# Side-chain substitutions in a nanobody designed against DAPP1

The target, from the dual adapter for phosphotyrosine and 3-phosphoinositide (DAPP1), has the sequence: FWASLGAFLFQLGTKEGYLTKQGGLVKTWKTRWFTLHRNELKYFKDQMSPEPIRILDLTECSAVQFDYSQERVNCFCLVFPFRTFYLCAKTGVEADEWIKILRWKLSQIRKQLDQREGTIRSRSFIFK

The starting binder, a nanobody, has the sequence: EVQLQASGGGFVQPGGSLRLSCAASGATSDFSVRGWFRQAPGKEREFVSAILSFLPGSHYYADSVKGRFTISRDNSKNTVYLQMNSLRAEDTATYYCAWIPLEDIYSLPIYWGQGTQVTVSS

Co-folded model of the target and the binder:
């Protein structure tokens, strides 16, 4: 029971796919392969690339928000202390799925911190 | 409280098909799992299939049932279905539907429905 349930639970909160990301220095839009695993969101040049361009630690992410300010549709942003990342999915369904799983990951991270430190900060990050 | 009602079990020959249903009342969490587990006599309960409430395209299957079983749901009826095709003798078990809220994965409560018997025999 626990072995089979554990294998399923390990797959929870994983997601992969292409997203179009605004560049850091040059504000152009580039398509990147994103992977979500545990608390790390990585992006690569493409699915076949062996090494990530960047690894984002979701414990540092404060919010995942819809972004209606871009000329592009299906956009959202990830808020970090050092930078806000602007991402757009190919479809509205994909954008919604990414936002939901990322917000859920943030809520789980905050619940773990609250249990250890006795804080309630994670509640503010669940609700946009 | 959450109540889960499983139905659709029965006797079937190898290669046959059955469709299980699990209607839920009181299950309101946006972050939860609806799924199926099974238990054969003398064995531990094992995972069969699941769907996430917040990612409707996310369907999960045990390796032993991939390609043969399909999970789906009808949100208007708050019901989850398991279509079981190409049934084999080893699929004989009591099938349980489950609701697993994910608000706190560190406690991980599981809410079970009543079992429905599936028997695959010549």
């Amino acid at each position: 029971f626990w072995a089979s349930l554990g294998a399923f639970l390990f797959q929870l909160g994983t997601k992969e796919g292409y997203l179009t990301k605004q560049g850091g220095l040059v504000k152009t839009w580039k398509t990147r392969w994103f992977t979500l695993h545990r608390n790390e969101l990585k992006y690569f040049k493409d699915q076949m690339s062996p090494e990530p361009i960047r690894i984002l630690d979701l414990t540092e992410c404060s919010a995942v928000q819809f972004d209606y300010s871009q000329e592009r549709v299906n956009c959202f942003c990830l808020v970090f202390p050092f930078r806000t990342f602007y991402l757009c999915a190919k479809t509205g369904v994909e954008a919604d799925e990414w936002i939901k799983i990322l917000r859920w990951k943030l809520s789980q991270i905050r619940k773990q911190l609250d249990q250890r430190e006795g804080t309630i900060r994670s509640r503010s990050f669940i609700f946009k | 409280e959450v109540q889960l009602q499983a139905s659709g079990g029965g006797f079937v020959q190898p290669g046959g098909s059955l469709r299980l249903s699990c209607a839920a009342s009181g299950a309101t969490s946006d972050f939860s799992v609806r799924g199926w587990f099974r238990q054969a006599p003398g064995k531990e309960r094992e995972f069969v299939s699941a769907i996430l409430s917040f990612l409707p395209g996310s369907h999960y299957y045990a390796d032993s049932v991939k390609g043969r079983f399909t999970i789906s749901r009808d949100n208007s009826k708050n019901t989850v279905y398991l279509q079981m095709n190409s049934l084999r003798a080893e699929d004989t078990a009591t099938y349980y539907c489950a609701w697993i809220p994910l608000e706190d994965i560190y406690s991980l409560p599981i809410y079970w429905g009543q079992g429905t018997q599936v028997t695959v025999s010549s």

The site is largely helical. One stretch of the target presents L5, F8, L9 and L12, hydrophobic residues that follow F1 at the start of the chain. Another runs from E97 to Q115 and mixes I101 and W104 with charged and amide side chains. The nanobody meets them with its three CDR loops and part of its framework. Both chains are numbered sequentially, without an antibody numbering scheme.

All structures and binding effects described here are computed, and none has been measured. Each mutant is built on, and compared with, the best design so far, called the baseline.

## 1. A50→S

A50, in the nanobody's CDR2, rests against the target's F8. With serine in its place, the design is predicted to bind worse and is not kept. The mutant cannot be placed reliably on the target, so its contacts are unknown. A hydroxyl may be costly to bury against a phenyl ring, where a methyl group needs no hydrogen-bonding partner.

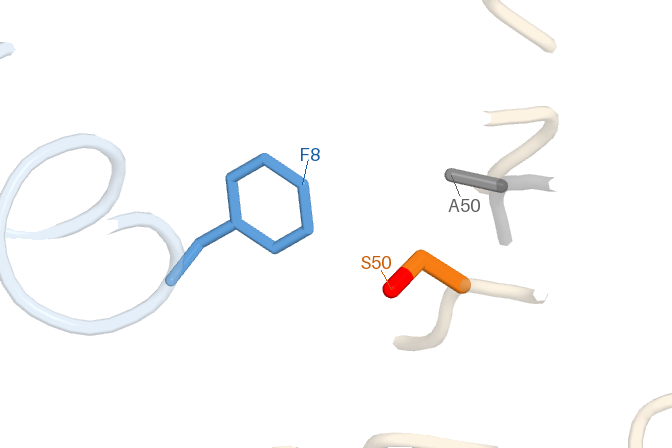
A50→S beside the target's F8, with the old side chain in gray, the new one in orange and target residues in blue. Throughout, dashed lines are the polar contacts of just the one model drawn; the text follows the consensus of the predictions, so the two can differ.

## 2. L52→K, L102→Y and L108→Y

Three binder leucines change together. L52 in CDR2 touches the target's L12. In CDR3, L102 lies against L12 and W104 and hydrogen-bonds through its backbone to W104 and Q108, while L108 covers L5 and L9.

The mutant scores below the baseline and is dropped. Its binding geometry is uncertain. Bringing a charge and two larger rings to a hydrophobic surface could disrupt the fit, but no single substitution can be blamed.

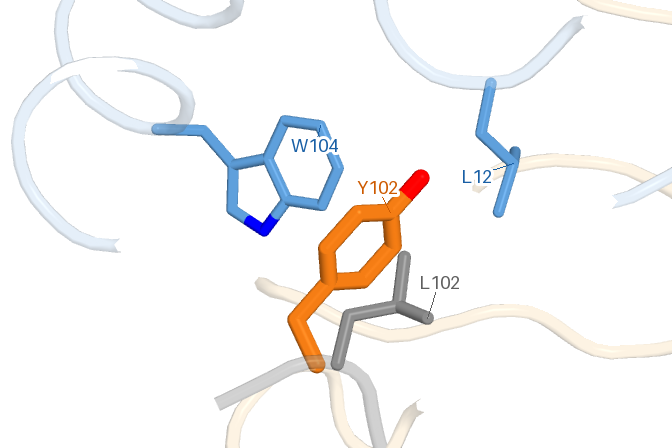
L102→Y near the target's L12 and W104, with the mutant laid onto the earlier design's pose.

## 3. L55→R

In CDR2, L55 leans on the target's E97 and I101. The predicted effect of arginine here is negative, and leucine stays. No dependable model of the complex emerges. Although arginine could in principle pair with E97, the position may need a branched hydrocarbon against I101 more than it needs a charge.

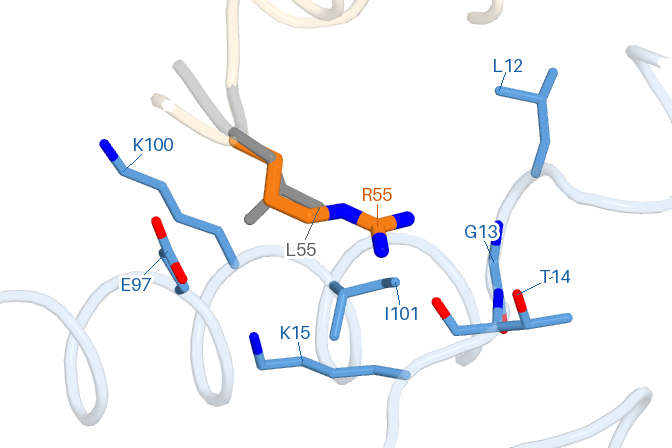
L55→R laid onto the earlier design's pose, among target residues including K15, E97, K100 and I101.

## 4. F31→W

The ring of F31, in CDR1, meets the target's W104. The tryptophan mutant scores about level with the baseline, which is retained. W31 touches the same partner, suggesting that the larger ring fits but finds little extra to do in this setting.

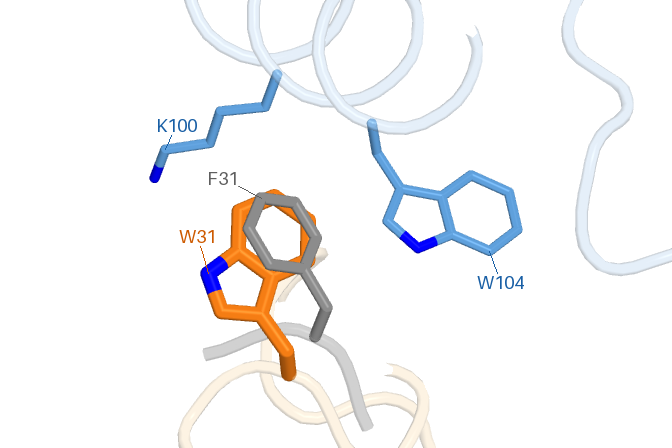
F31→W beside the target's K100 and W104.

## 5. L102→P

This substitution alters only L102, the CDR3 neighbour of the target's L12, W104 and Q108. Predicted binding is essentially unchanged, so the proline is not adopted.

P102 gives up the leucine's contacts and makes a backbone hydrogen bond to K111. The binder's I105 now reaches L12, while its Y60 leaves F8 to touch G13 and hydrogen-bond to the backbone of T14. These rearrangements may offset what is lost.

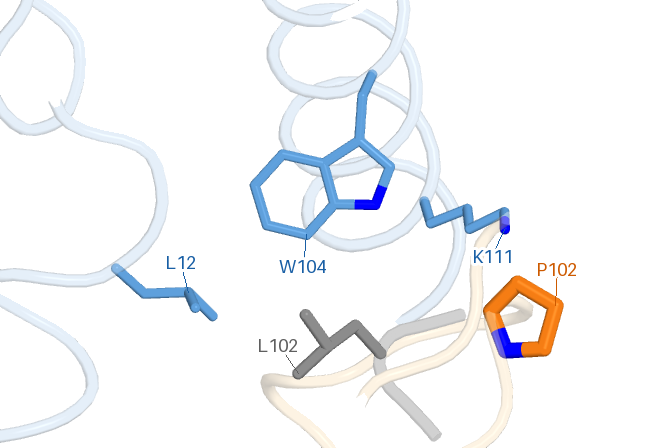
L102→P with the target's L12, W104 and K111.

## 6. Y106→Q

Y106 in CDR3 lies along the target's Q112 and Q115 and hydrogen-bonds to Q112. With glutamine, the design is predicted to bind about as well, and the baseline stands. Q106 only grazes those residues, and the binder's I105 picks up W104. The tyrosine's contacts may be worth little, or the new contact may compensate.

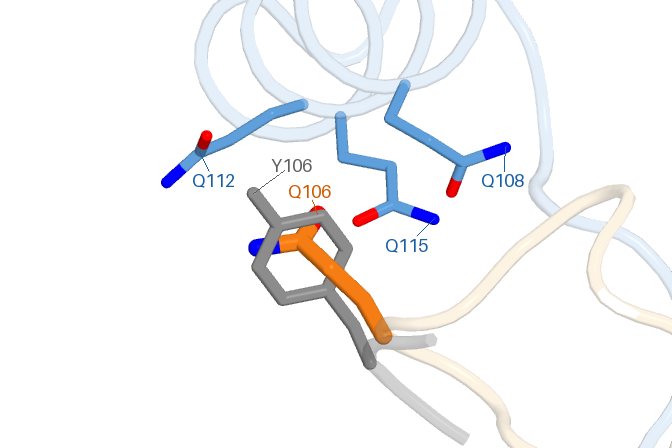
Y106→Q next to the target's Q108, Q112 and Q115.

## 7. A50→L, F54→P and L102→F

In the baseline, A50 touches the target's F8, F54 of CDR2 touches K100 and I101, and L102 sits against L12 and W104. The triple mutant is predicted to bind more weakly and is set aside.

Its position on the target is unresolved. Larger side chains at 50 and 102 could crowd the interface, and proline could distort CDR2. Both mutants with an aromatic residue at 102 score below the baseline, but each carries other substitutions, so the cause remains open.

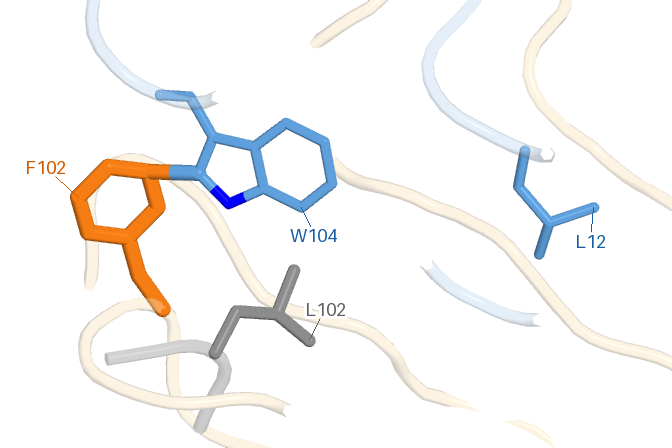
L102→F beside the target's L12 and W104.

## 8. L108→D

The binder's L108 covers the target's L5 and L9. The predicted effect of aspartate is neutral, and the leucine remains. D108 makes no lasting contact with the target. Losing a hydrophobic contact would ordinarily carry a cost, and the contacts do not explain why none appears here.

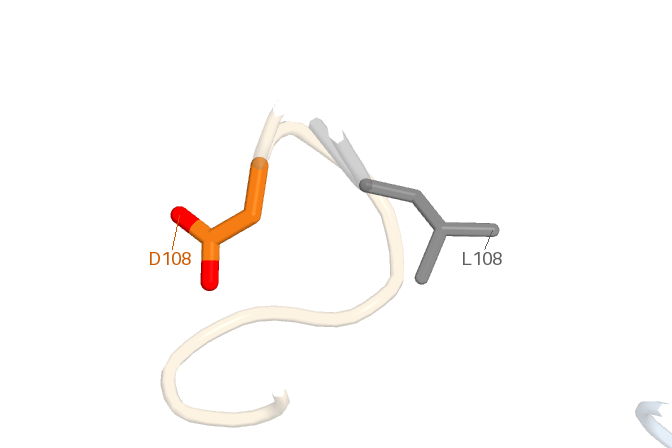
L108→D with the old binder laid onto the new pose, where no target residue is close enough to be drawn.

## 9. G57→S

G57, in CDR2, has no persistent contact with the target. The serine mutant is predicted to bind more tightly and becomes the baseline.

S57 hydrogen-bonds to the target's E97 through both backbone and side chain, and the binder's I105 gains contact with W104. A small hydroxyl donor suits a carboxylate, and replacing flexible glycine may also steady the loop.

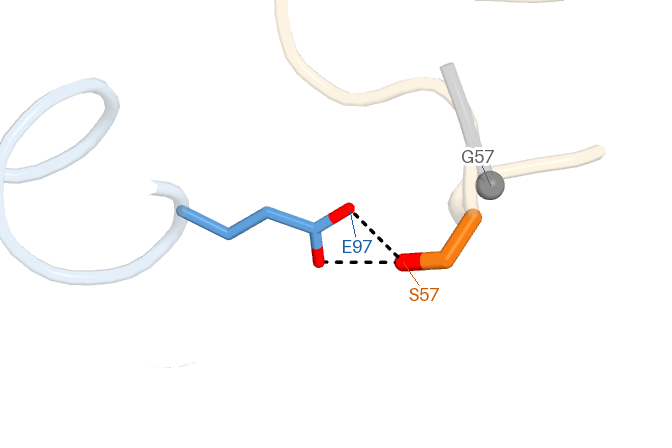
G57→S beside the target's E97.

## 10. F54→A

In the current baseline, the binder's F54 lies against the target's K100 and W104. Trimmed to alanine, it gives a mutant that scores above the baseline and is carried forward.

A54 only brushes E97 and K100, but the binder's F31 now reaches K100 and I101. The two phenylalanines may have been competing for space, so that removing one lets the other settle against the helix.

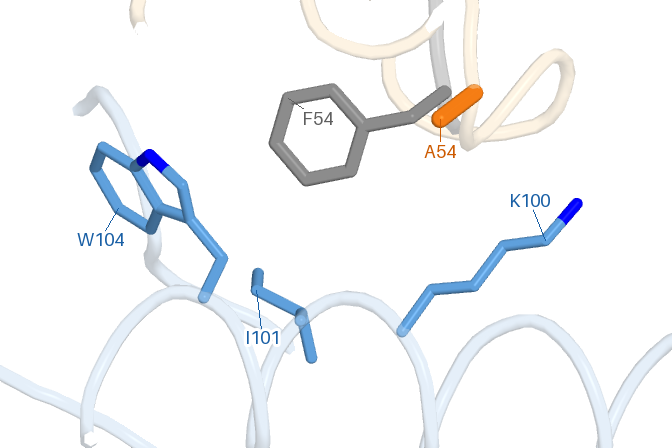
F54→A with the target's K100, I101 and W104.

## 11. S57→G

This substitution returns glycine to position 57, where serine hydrogen-bonds to the target's E97. The mutant is predicted to bind worse, so serine is kept. G57 again holds no steady contact. The reversal supports the inference that the link to E97 is useful, whether position 54 holds phenylalanine or alanine.

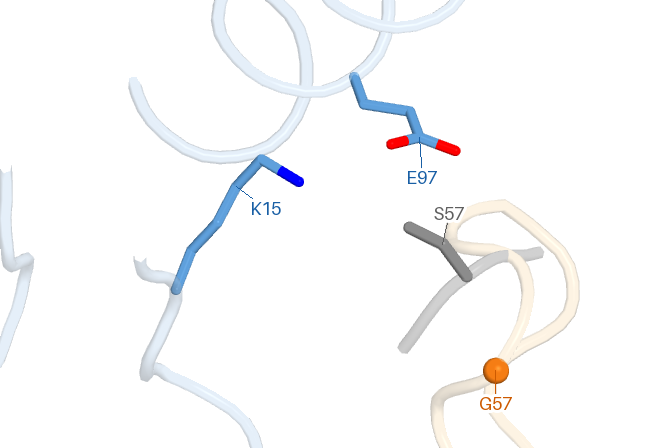
S57→G near the target's K15 and E97.

## 12. F31→W and D104→N

The binder's F31 now spans the target's K100, I101 and W104, and D104 in CDR3 rests against K111. Together, the substitutions have a positive predicted effect, and both enter the baseline.

W31 and N104 keep their predecessors' partners. In CDR2, A54 gains a backbone hydrogen bond to K100, and L55 also touches that lysine. Tryptophan made no clear difference earlier, but might now use the room vacated by F54. The asparagine could equally be responsible, since neither is tested alone in this background.

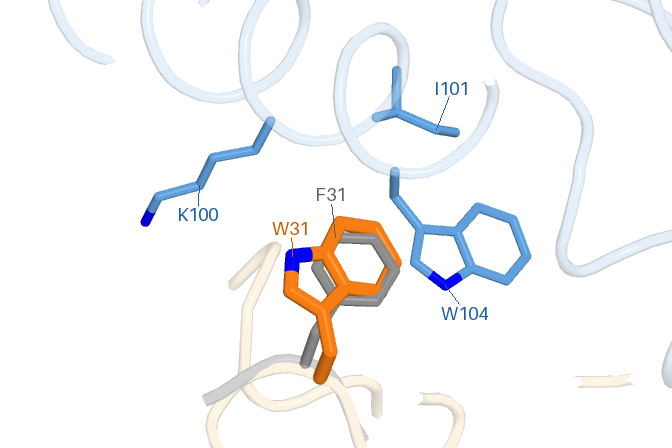
F31→W against the target's K100, I101 and W104.

## 13. D30→E, V33→A and P101→N

In CDR1, V33 touches the target's F8, while D30 has no stable partner; neither does P101 in CDR3. This mutant is predicted to bind better and replaces the baseline.

A33 still meets F8, E30 just reaches K100, and N101 stays clear of the target. The binder's Y106 gains K111, while L102 no longer rests against W104. A looser fit around F8, attraction between E30 and K100, or a more pliable CDR3 could each contribute, but their effects cannot be separated.

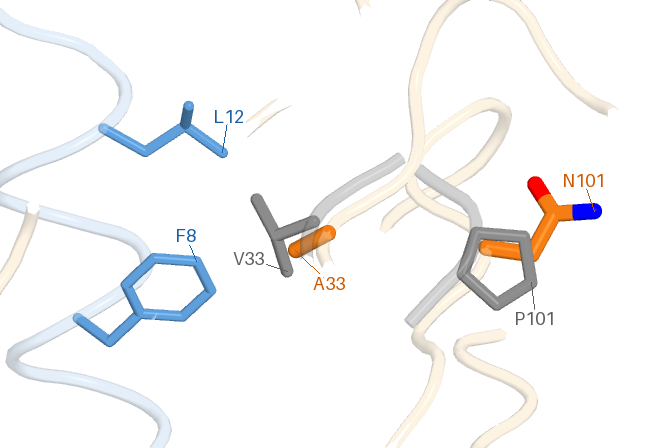
V33→A and P101→N with the target's F8 and L12.

## 14. L55→V

The binder's L55 now contacts the target's E97, K100 and I101. Valine scores below leucine and is not retained. V55 touches only E97, and the framework's W112 loses its contact with the target's F127. Together with the arginine result, this suggests that position 55 needs both hydrophobic character and enough length to reach I101.

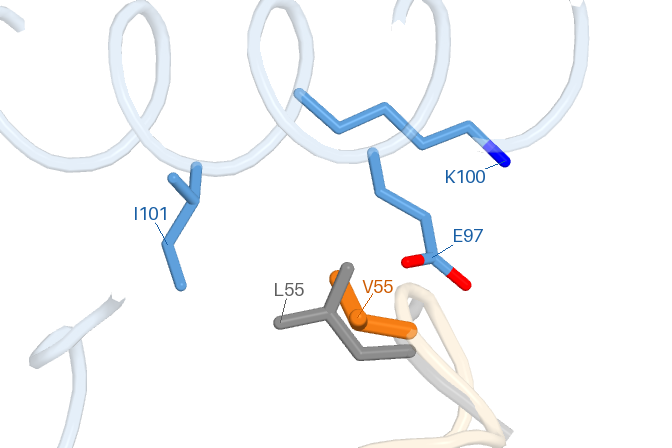
L55→V beside the target's E97, K100 and I101.

## 15. E103→P and I110→A

In CDR3, the backbone of E103 hydrogen-bonds to the target's Q108 and K111, and I110 lightly touches F1, L5 and I126. The double mutant is predicted to bind far more weakly, and the baseline is unchanged.

P103 keeps the bond to Q108 but loses K111, and A110 falls out of contact. The binder's Y60 leaves F8, although I100 gains that partner and S57 adds a backbone bond to E97. Proline may constrain the loop unfavorably, or I110 may help support it; either could explain the large drop.

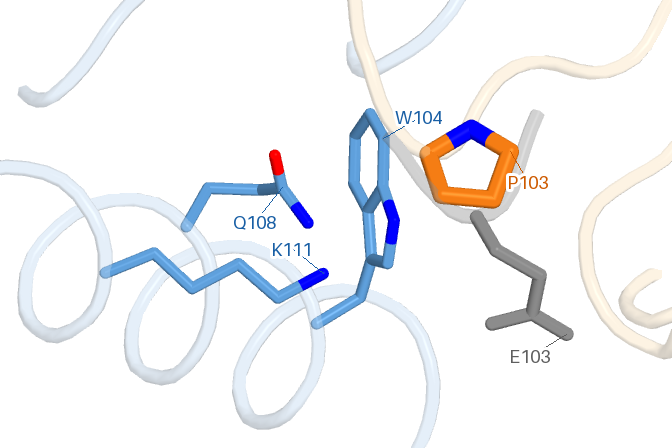
E103→P with the target's W104, Q108 and K111.

## The resulting design and the target's preferences

The best design is mutant 13, which carries D30→E, F31→W, V33→A, F54→A, G57→S, P101→N and D104→N. It is predicted to bind far better than the starting nanobody, and its interface is modelled with confidence.

Its sequence is: EVQLQASGGGFVQPGGSLRLSCAASGATSEWSARGWFRQAPGKEREFVSAILSALPSSHYYADSVKGRFTISRDNSKNTVYLQMNSLRAEDTATYYCAWINLENIYSLPIYWGQGTQVTVSS

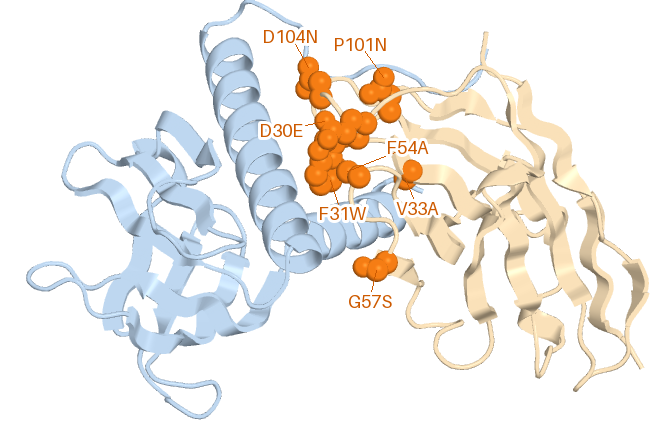
The whole final complex, with the target in pale blue, the binder in pale orange and side chains that differ from the start as orange spheres.

The predictions favor nonpolar cover for the target's N-terminal stretch. The binder's A33, A50, F47 and Y60 surround F8, L52 and L102 meet L12, and F37 and W112 meet F1, though the framework positions are untested. On the other helical stretch, the favored arrangement is an aromatic residue at 31 across K100, I101 and W104, a small residue at 54, leucine at 55, and serine at 57 to hydrogen-bond with E97. CDR3 adds backbone hydrogen bonds to W104, Q108 and K111, while its side chains at 106 and 108 appear replaceable.

The predictions disfavor serine at 50, phenylalanine at 54, arginine or valine at 55, and glycine at 57. Aromatic residues at 102 and added bulk at 50 warrant caution, although they appear only in combinations. The largest predicted loss comes from pairing proline at 103 with alanine at 110.